# Recognition of a phage-related protein by a nanobody

The surface covered by this nanobody belongs to a bacterial phage-related protein. It runs from an extended N-terminal loop into a short strand bearing tyrosine and tryptophan. Neighbouring helices contribute hydrophobic and basic side chains, and a second loop lies at the margin.

Target sequence: MFIELPRPLYWEGSSKKDFQAFPLAVQKHLGMCLFIVQSGRRPAASKPWHGLGSGVFELVDDHRGNTFRAVYLVRIGNGVHVLHAFQKKSKSGISTPRPDIALITRRLKQVQARYGPHKRQS

Starting nanobody sequence: QLQLVESGGGLVQAGGSLRLSCTASGSVSSMGWFRQGPGKEREFVASINLEFGITYYVDSVKGRFTISRDNAKNTLYLQMNSLKSEDTAVYYCAAKGAKIDIEAQHWGKGTRVTVSS

A model of the two together, with the target as the first chain:
Amino acid sequence: MFIELPRPLYWEGSSKKDFQAFPLAVQKHLGMCLFIVQSGRRPAASKPWHGLGSGVFELVDDHRGNTFRAVYLVRIGNGVHVLHAFQKKSKSGISTPRPDIALITRRLKQVQARYGPHKRQS
Amino acid sequence: QLQLVESGGGLVQAGGSLRLSCTASGSVSSMGWFRQGPGKEREFVASINLEFGITYYVDSVKGRFTISRDNAKNTLYLQMNSLKSEDTAVYYCAAKGAKIDIEAQHWGKGTRVTVSS
């Protein structure tokens, strides 16, 4: 089957608390998706997050007219980093709010800085 | 540095039960059990994702083995029921740390399980 355990899941900033505020059904669905990501696979609910380089993706769950998102980073370090979890209110397809984009970008840069040229020992 | 201390191995008759334990010295994100039988490669047995409580088992142990964790004690258990001679192996605890760390997967020293017929 496999020789390696699923990769660690690292929650950036308040992302874990924000994720845990989602409806339980959303947490179950997106949690299973995150487990699939931790196992090195890409779940059907995952879409690339454009504009922040390769390795940034979002999980999307439409639940009772609201869209819930979890943005994560793979292919840096030894794990999966959840950068932001947020709800997009029922709107006519409006793009991601600027504060959420700014937060994702800031947290991505923070993670990248941790894995700079002199980051981990080999 | 994450350390894993295993216990619970021993000699047991076929059809019997054993409970393996593994205590981790630090925070972990996932833990699991692997085993290596005589003359064989190390193989996956069971794992648990500690964030969401998702468990996974190799087909040959489904229904017989149960992986579980005591969150307060940072201890992983493997309840092994209806043991068969082919379950004879050294059982290794493995874990991935919860903090960003250089070493991706850590191993215990192993505990021997012998199933006699």
């Amino acid at each position: 089957m496999f020789i390696e355990l699923p990769r660690p899941l690292y929650w950036e900033g308040s992302s874990k608390k924000d994720f845990q505020a989602f409806p339980l059904a959303v947490q179950k669905h997106l949690g299973m998706c995150l487990f699939i990501v931790q196992s090195g696979r890409r779940p059907a609910a995952s879409k690339p997050w454009h504009g922040l380089g390769s390795g940034v993706f979002e999980l999307v769950d439409d639940h009772r007219g609201n869209t819930f998102r979890a943005v994560y980073l793979v292919r840096i370090g030894n794990g999966v980093h959840v950068l932001h979890a947020f709800q997009k209110k029922s709107k006519s397809g409006i793009s991601t709010p600027r504060p959420d984009i700014a937060l994702i970008t800031r947290r991505l840069k923070q993670v990248q800085a941790r894995y700079g040229p002199h980051k981990r020992q080999s | 540095q994450l350390q894993l201390v295993e216990s619970g191995g021993g000699l047991v008759q076929a059809g019997g039960s054993l409970r393996l334990s593994c205590t981790a010295s630090g925070s972990v994100s996932s833990m699991g059990w692997f085993r290596q039988g005589p003359g064989k490669e190390r193989e996956f047995v069971a794992s648990i994702n500690l964030e969401f409580g998702i468990t996974y088992y190799v087909d040959s142990v489904k229904g017989r083995f149960t992986i579980s964790r005591d969150n307060a004690k940072n201890t992983l258990y493997l309840q092994m029921n209806s043991l068969k001679s082919e379950d004879t192996a050294v059982y290794y605890c493995a874990a991935k740390g919860a903090k960003i760390d250089i070493e991706a997967q850590h191993w215990g020293k192993g505990t021997r399980v012998t199933v006699s017929s």

All structures and outcomes here are computed, so each effect on binding is a prediction rather than a measurement. Residues are numbered sequentially along each chain, without an antibody numbering scheme. Every change is in the binder, and each design is compared with the parent sequence, meaning the best design up to that point.

## The strand and its neighbouring helices

The first design combines p.Ser29Phe, p.Phe52Tyr and p.Ala104Gln. In the parent sequence, Ser29 rests against target Pro8, Phe52 sits among target Leu9, Trp11, Gly31 and Leu34, and Ala104 grazes target Asn78. The predicted effect is negative. No reliable arrangement of the complex emerges. All three side chains grow, and one brings a hydroxyl into hydrophobic surroundings, so crowding or poorly accommodated polarity may be responsible.

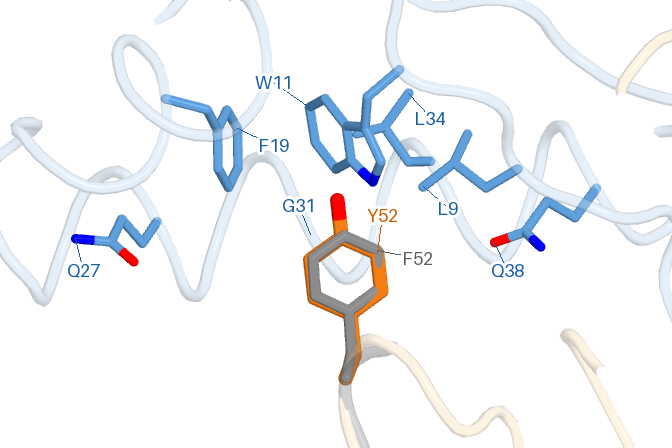
The p.Phe52Tyr change, with the old side chain in gray, the new one in orange, and target residues including Leu9, Trp11, Gly31 and Leu34 in blue. In every panel, a dashed line is a polar contact in that particular model; the text follows the consensus of the predictions, so the two can differ.

Binder Glu51 lies against target Leu9 and Trp11, hydrogen-bonds to that tryptophan and forms a salt bridge with target Lys16. Shortening it by one methylene, p.Glu51Asp, has an essentially neutral predicted effect. Aspartate loses the packing against target Trp11 but retains both polar links, which probably explains the tolerance. The parent sequence keeps its glutamate.

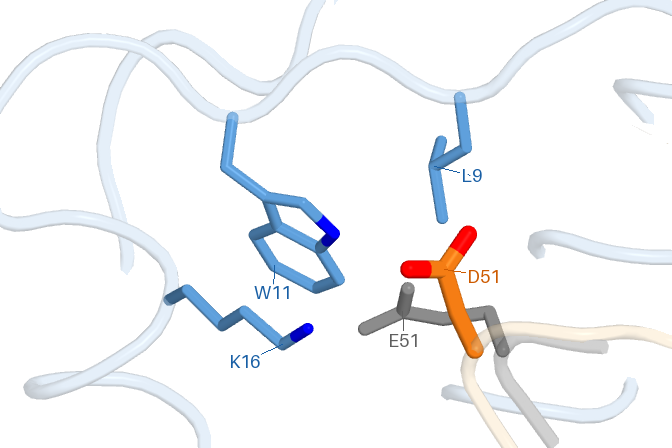
The p.Glu51Asp change beside target Leu9, Trp11 and Lys16.

The next design carries p.Ile54Val, p.Lys96Phe and p.Gly97Phe. Binder Ile54 covers target Met32 and Phe35, and binder Gly97 brushes target Pro8 and Tyr10. Binder Lys96 runs along target Glu4, Leu5 and Pro8, pairing with the Glu4 charge and hydrogen-bonding to the Leu5 backbone. The predicted effect is strongly negative, and the binder cannot be placed with confidence. Phenylalanine cannot reproduce lysine's polar links, and replacing glycine may restrict the loop, but these costs cannot be separated from the shortening at position 54.

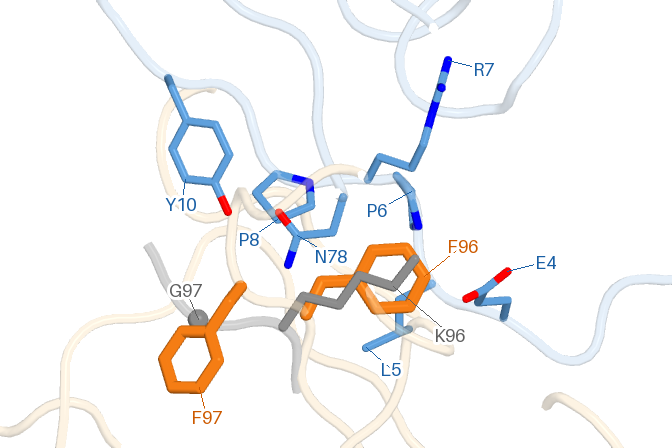
The p.Lys96Phe and p.Gly97Phe changes near target Glu4 through Pro8 and Tyr10.

Another design joins p.Glu51Asp with p.Ile54Met and p.Asp101Leu. The binder's Glu51 engages target Leu9, Trp11 and Lys16, its Ile54 meets target Met32 and Phe35, and its Asp101 has no lasting partner on the target. Here the predicted effect is negative, with no dependable binding geometry. Because p.Glu51Asp is tolerated alone, suspicion falls on the other changes or on the combination.

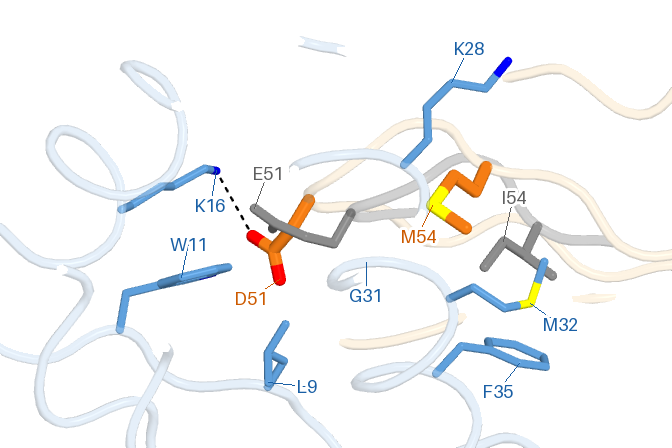
The p.Ile54Met and p.Glu51Asp changes with target Trp11, Lys16, Met32 and Phe35.

## The binder's third hypervariable loop

The changes p.Lys96Glu, p.Lys99Phe and p.Asp101Ser come together. In the parent sequence, Lys96 holds the target's N-terminal loop and pairs with its Glu4, Lys99 skims target Tyr10, and Asp101 makes no persistent contact. A strongly negative predicted effect follows, and the complex is poorly defined. Glutamate at position 96 could repel target Glu4, although the design does not isolate that charge reversal.

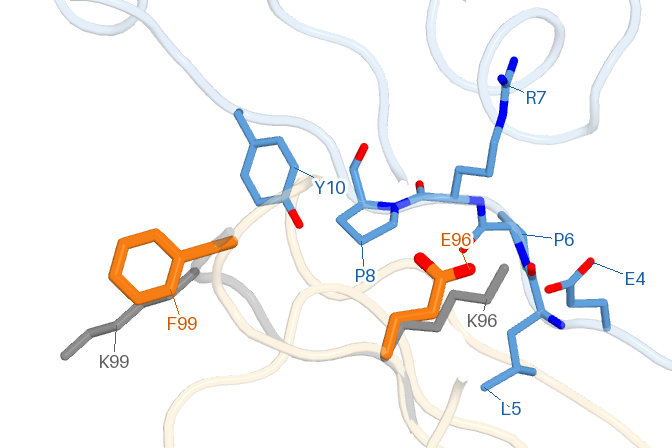
The p.Lys96Glu and p.Lys99Phe changes alongside target Glu4 through Pro8 and Tyr10.

On its own, p.Asp101His replaces a binder residue with no stable contact across the interface. The predicted effect is negative, and the binder's placement becomes uncertain. The contacts do not explain this result. Aspartate may help set the shape or charge of the binder's own loop.

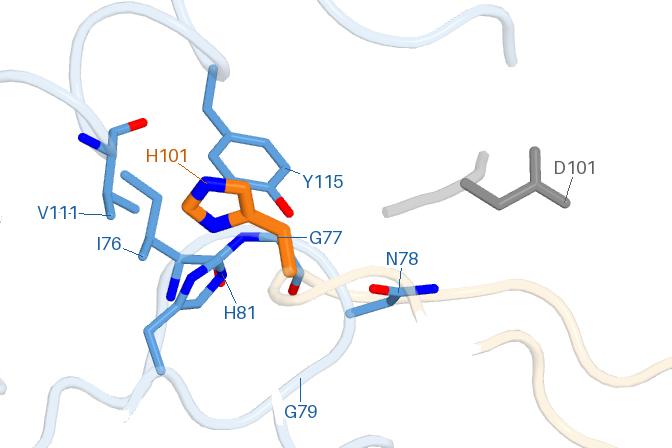
The p.Asp101His change with target Gly77, Asn78, His81 and Tyr115.

The following design introduces p.Tyr56Thr, p.Lys96Tyr and p.Ile100Tyr. Binder Tyr56 has no regular target contact, binder Lys96 meets target Glu4, Leu5 and Pro8, and binder Ile100 leans on target Tyr10, Arg114 and Tyr115. The predicted effect is positive, and all three changes enter the parent sequence.

The binder's new Tyr96 gives up lysine's polar links but lies along target Leu5, Pro6, Arg7 and Pro8. Its Tyr100 contacts target Tyr10, His81 and Arg114, with hydrogen bonds to target Glu12 and Arg114, while its Thr56 just reaches target Phe35. Elsewhere, binder Ile102 gains contact with target Tyr115, and binder Ala94 loses it with target Leu5. Aromatic rings fit well against prolines, and tyrosine can both pack and hydrogen-bond. Either feature may help, but no single change can take the credit.

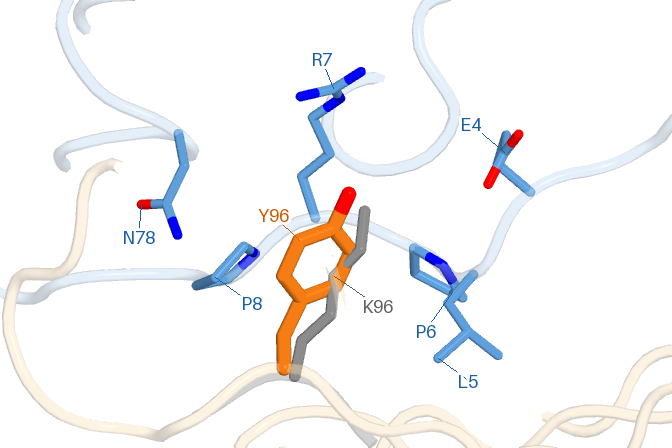
The p.Lys96Tyr change against target Glu4, Leu5, Pro6, Arg7 and Pro8.

Binder Ile102, now resting against target Tyr115 and Lys119, is the site of p.Ile102Asp. This change has a positive predicted effect and is carried forward. The aspartate has no steady target partner, but contacts shift around it. Binder Ser29 gains a hydrogen bond to the target Leu9 backbone, binder Phe52 reaches target Phe19, and binder Glu103 meets target Gly77. Meanwhile, binder Lys99 loses a backbone hydrogen bond to target Tyr10, and binder Tyr100 releases target Glu12 and His81. The benefit appears indirect, perhaps because a solvent-seeking side chain lets the binder settle differently.

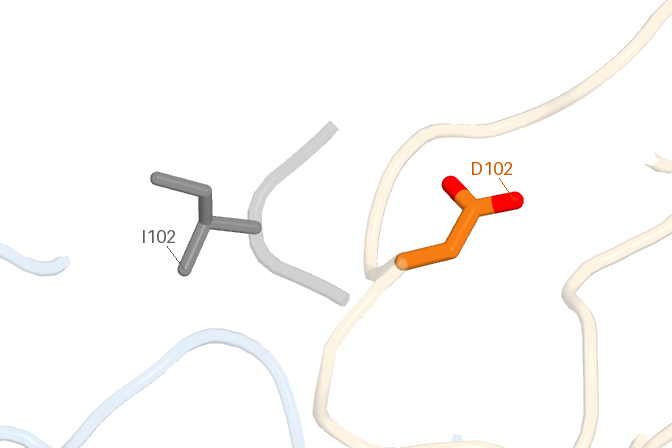
The p.Ile102Asp change, with no target residue near enough to be drawn.

## The target's N-terminal segment, from Leu5 to Lys16

In this background, p.Glu51Asp is made again. Binder Glu51 still lies against target Leu9 and Trp11, with polar links to target Trp11 and Lys16. This time the predicted effect is positive, and Asp51 joins the parent sequence. It preserves all of these interactions, including the tryptophan packing lost in the earlier design, so no new contact accounts for the gain. A shorter side chain may sacrifice less freedom on binding, provided the rest of the interface positions it well.

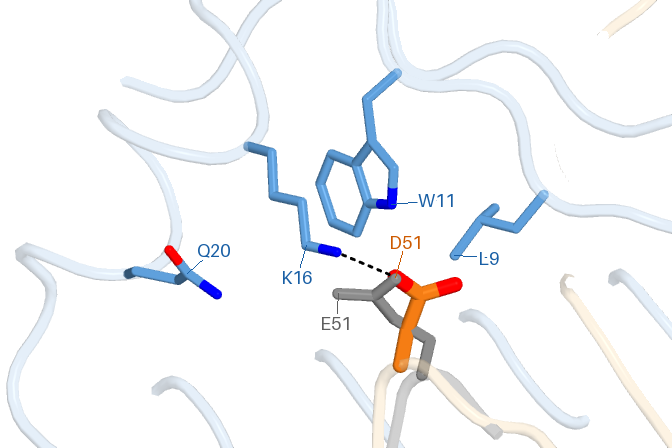
The p.Glu51Asp change among target Leu9, Trp11, Lys16 and Gln20.

The change p.Tyr96Phe removes the hydroxyl from a binder residue that spans target Leu5 through Pro8 and, in the current parent sequence, hydrogen-bonds to target Arg7. The predicted effect is strongly negative. No trustworthy placement remains, which suggests that an aromatic ring alone is insufficient and that a polar link helps secure this target loop.

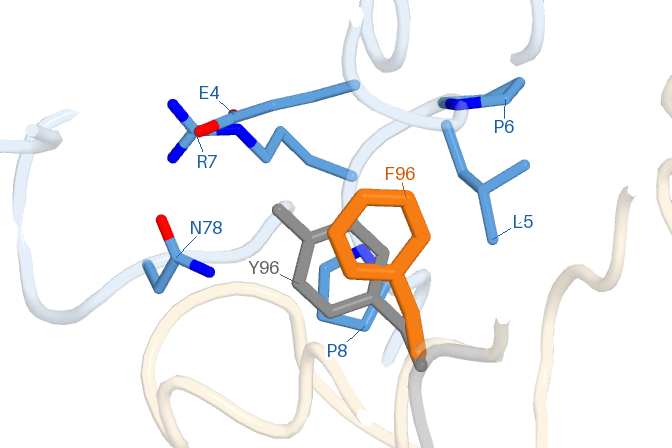
The p.Tyr96Phe change beside target Leu5, Pro6, Arg7 and Pro8.

Binder Ala98 makes only glancing contact with target Tyr10. For p.Ala98Pro, the predicted effect is negative. Proline keeps that faint contact, and binder Tyr100 gains target Tyr115. However, binder Ser29 loses its links to target Pro8 and Leu9, and binder Tyr96 lifts away from target Pro6. Proline's constrained backbone probably disturbs the fit beyond its own position.

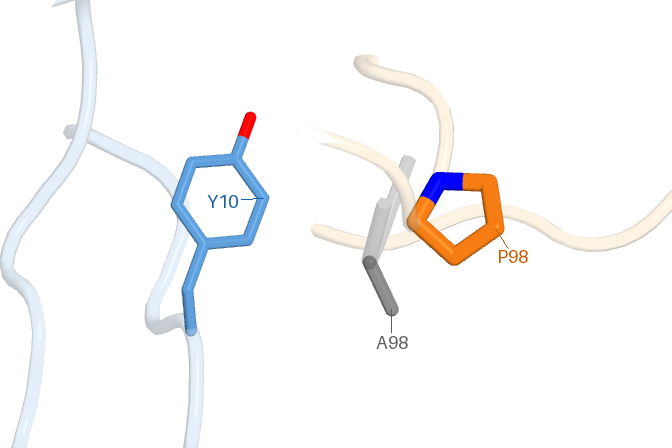
The p.Ala98Pro change next to target Tyr10.

With p.Asp51Arg, a long basic side chain replaces the binder acid that contacts target Leu9 and Trp11 and pairs with target Lys16. The design shows a large negative predicted effect. Arginine loses the strand contacts and sits against target Lys16, putting like charges together. Repulsion in place of a salt bridge is a likely cause, and a regained hydrogen bond from binder Tyr100 to target Glu12 does not compensate.

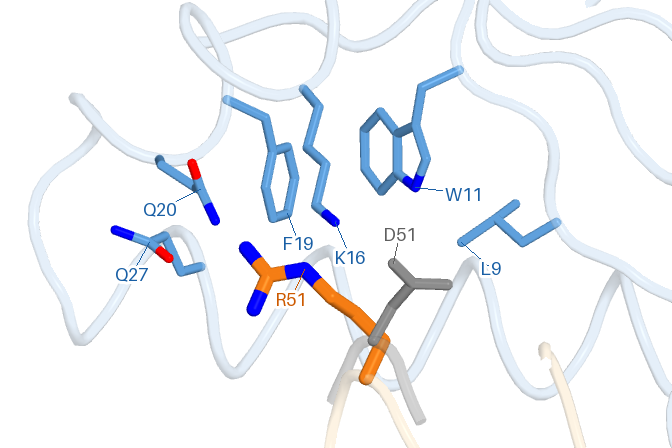
The p.Asp51Arg change with target Leu9, Trp11, Lys16 and Phe19.

The change p.Ala98Thr returns to the binder alanine that brushes target Tyr10. Its predicted effect is about neutral, leaving the parent sequence as it is. Threonine touches the tyrosine just as lightly. Tolerance of this larger residue suggests that proline's penalty comes from backbone geometry more than size.

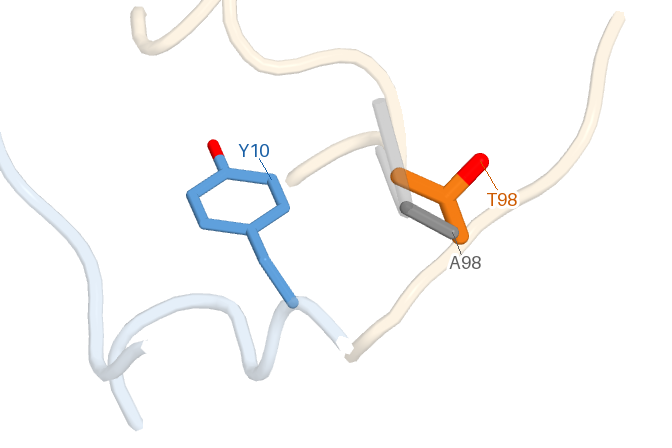
The p.Ala98Thr change next to target Tyr10.

## Across target Pro8, Tyr10 and the C-terminal helix

One design combines p.Tyr96Arg, p.Tyr100Pro and p.Glu103Pro. Binder Tyr96 covers target Leu5 through Pro8, and binder Tyr100 meets target Tyr10 and Arg114. Binder Glu103 lies against target Gly77, Asn78 and Tyr115, hydrogen-bonding to the asparagine and tyrosine. Together the changes have a negative predicted effect.

Binder Arg96 pairs with target Glu4 and bonds to the target Leu5 backbone, much as lysine does. Binder Pro100 retains only target Tyr10, and binder Pro103 only target Asn78. Farther away, binder Asp51 exchanges target Trp11 for a hydrogen bond to target Gln38, and binder Ser29 loses its bond to target Leu9. Arginine's polar links may cushion the losses, though the individual contributions remain unresolved.

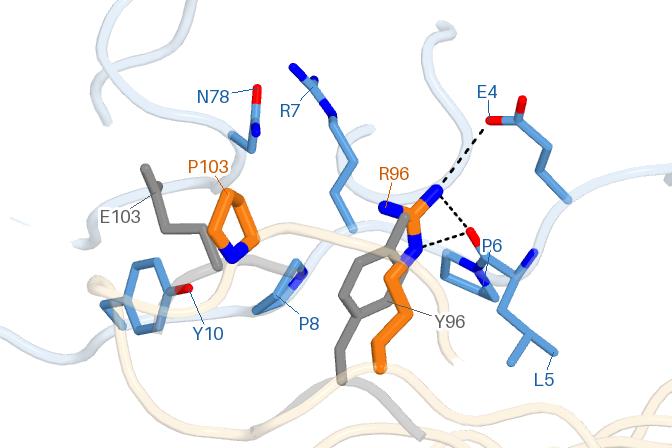
The p.Tyr96Arg and p.Glu103Pro changes with target Glu4, Leu5, Pro8, Tyr10 and Asn78.

Next come p.Asp51Leu, p.Tyr96Asp and p.Tyr100Asp. The outgoing residues contact, respectively, target Leu9, Trp11 and Lys16; target Leu5 through Pro8; and target Tyr10 and Arg114. The predicted effect is strongly negative, with no well-defined complex. Leucine cannot form a salt bridge, and the small aspartates lack tyrosine's broad surface, so several anchors probably weaken at once.

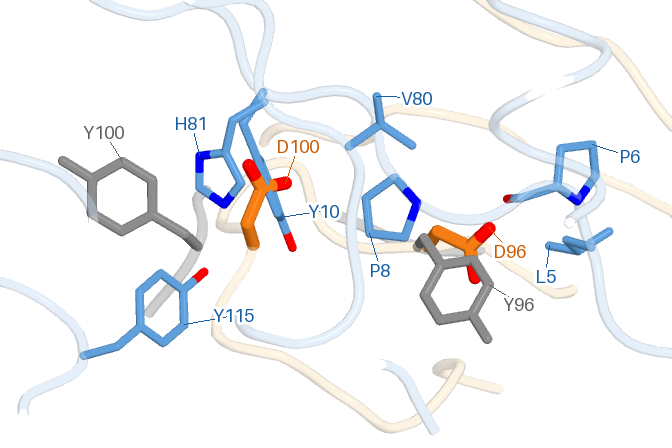
The p.Tyr96Asp and p.Tyr100Asp changes near target Leu5, Pro6, Pro8, Tyr10, His81 and Tyr115.

A further design carries p.Ile54Val, p.Tyr96Pro and p.Asp102Ser. In the parent sequence, Ile54 covers target Met32 and Phe35, Tyr96 follows target Leu5 through Pro8, and Asp102 grazes target Tyr10. The result is a strongly negative predicted effect. Valine keeps only target Phe35, proline keeps only target Pro8, and serine has no consistent partner. Binder Asp51 again trades target Trp11 for Gln38, and binder Ser29 loses its bond to target Leu9. New backbone hydrogen bonds from binder Gly97 and Lys99 to target Asn78 and Tyr10, respectively, apparently cannot offset the lost packing.

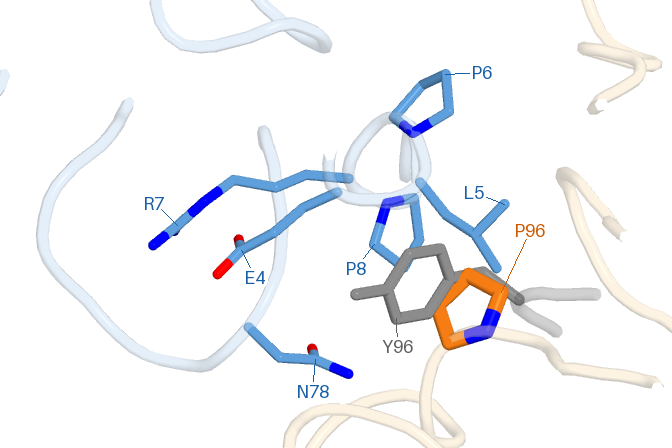
The p.Tyr96Pro change beside target Glu4 through Pro8 and Asn78.

The change p.Tyr100His alters the binder ring lying against target Tyr10 and Arg114. The predicted effect is roughly neutral, and tyrosine stays in the parent sequence. Histidine keeps both partners, reaches target Tyr115 and hydrogen-bonds to target Arg114. Either polar aromatic ring seems to suit this site, and additional contacts need not improve predicted binding.

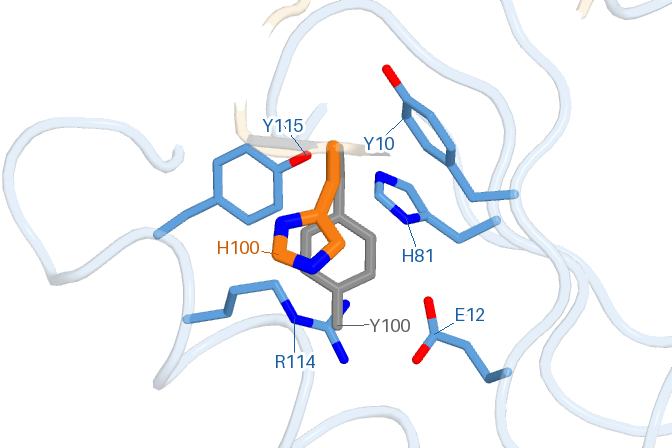
The p.Tyr100His change among target Tyr10, Glu12, His81, Arg114 and Tyr115.

## The assembled interface

The best design overall carries p.Glu51Asp, p.Tyr56Thr, p.Lys96Tyr, p.Ile100Tyr and p.Ile102Asp. Relative to the starting nanobody, the predicted effect is strongly positive, and the interface is modelled with confidence.

Final nanobody sequence: QLQLVESGGGLVQAGGSLRLSCTASGSVSSMGWFRQGPGKEREFVASINLDFGITTYVDSVKGRFTISRDNAKNTLYLQMNSLKSEDTAVYYCAAYGAKYDDEAQHWGKGTRVTVSS

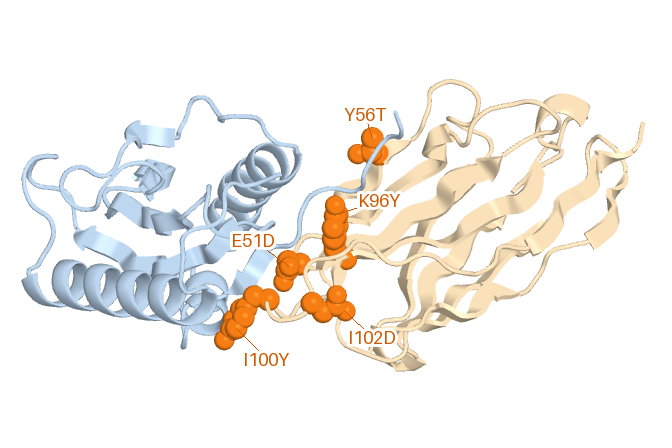
The whole final complex, with the target in pale blue, the binder in pale orange, and side chains that differ from the start as orange spheres.

The predictions favor a binder that combines packing with well-placed polar groups. The clearest preferences are tyrosine at binder position 96, covering target Leu5 through Pro8 and hydrogen-bonding to target Arg7, and an acid at position 51, facing target Trp11 and Lys16. Aspartate is the preferred acid in the final background. Position 100 accepts tyrosine or histidine against target Tyr10 and Arg114.

Around these anchors, the favored design keeps hydrophobic Phe52 and Ile54 against the target's strand and helices, Phe34 and Phe44 on the target's N-terminal loop, and Glu103 beside target Asn78 and Tyr115. Binder Ser29, Ser30 and Gln105 bond to the target backbone, and binder Asn49 to target Gln38. None of these supporting residues is tested alone. Aspartate is also favored over histidine at binder position 101 and over isoleucine at 102, despite making little direct contact.

The predictions disfavor a positive charge opposite target Lys16, removal of the hydroxyl from binder Tyr96, and proline at binder position 98, where alanine or threonine serves about equally well.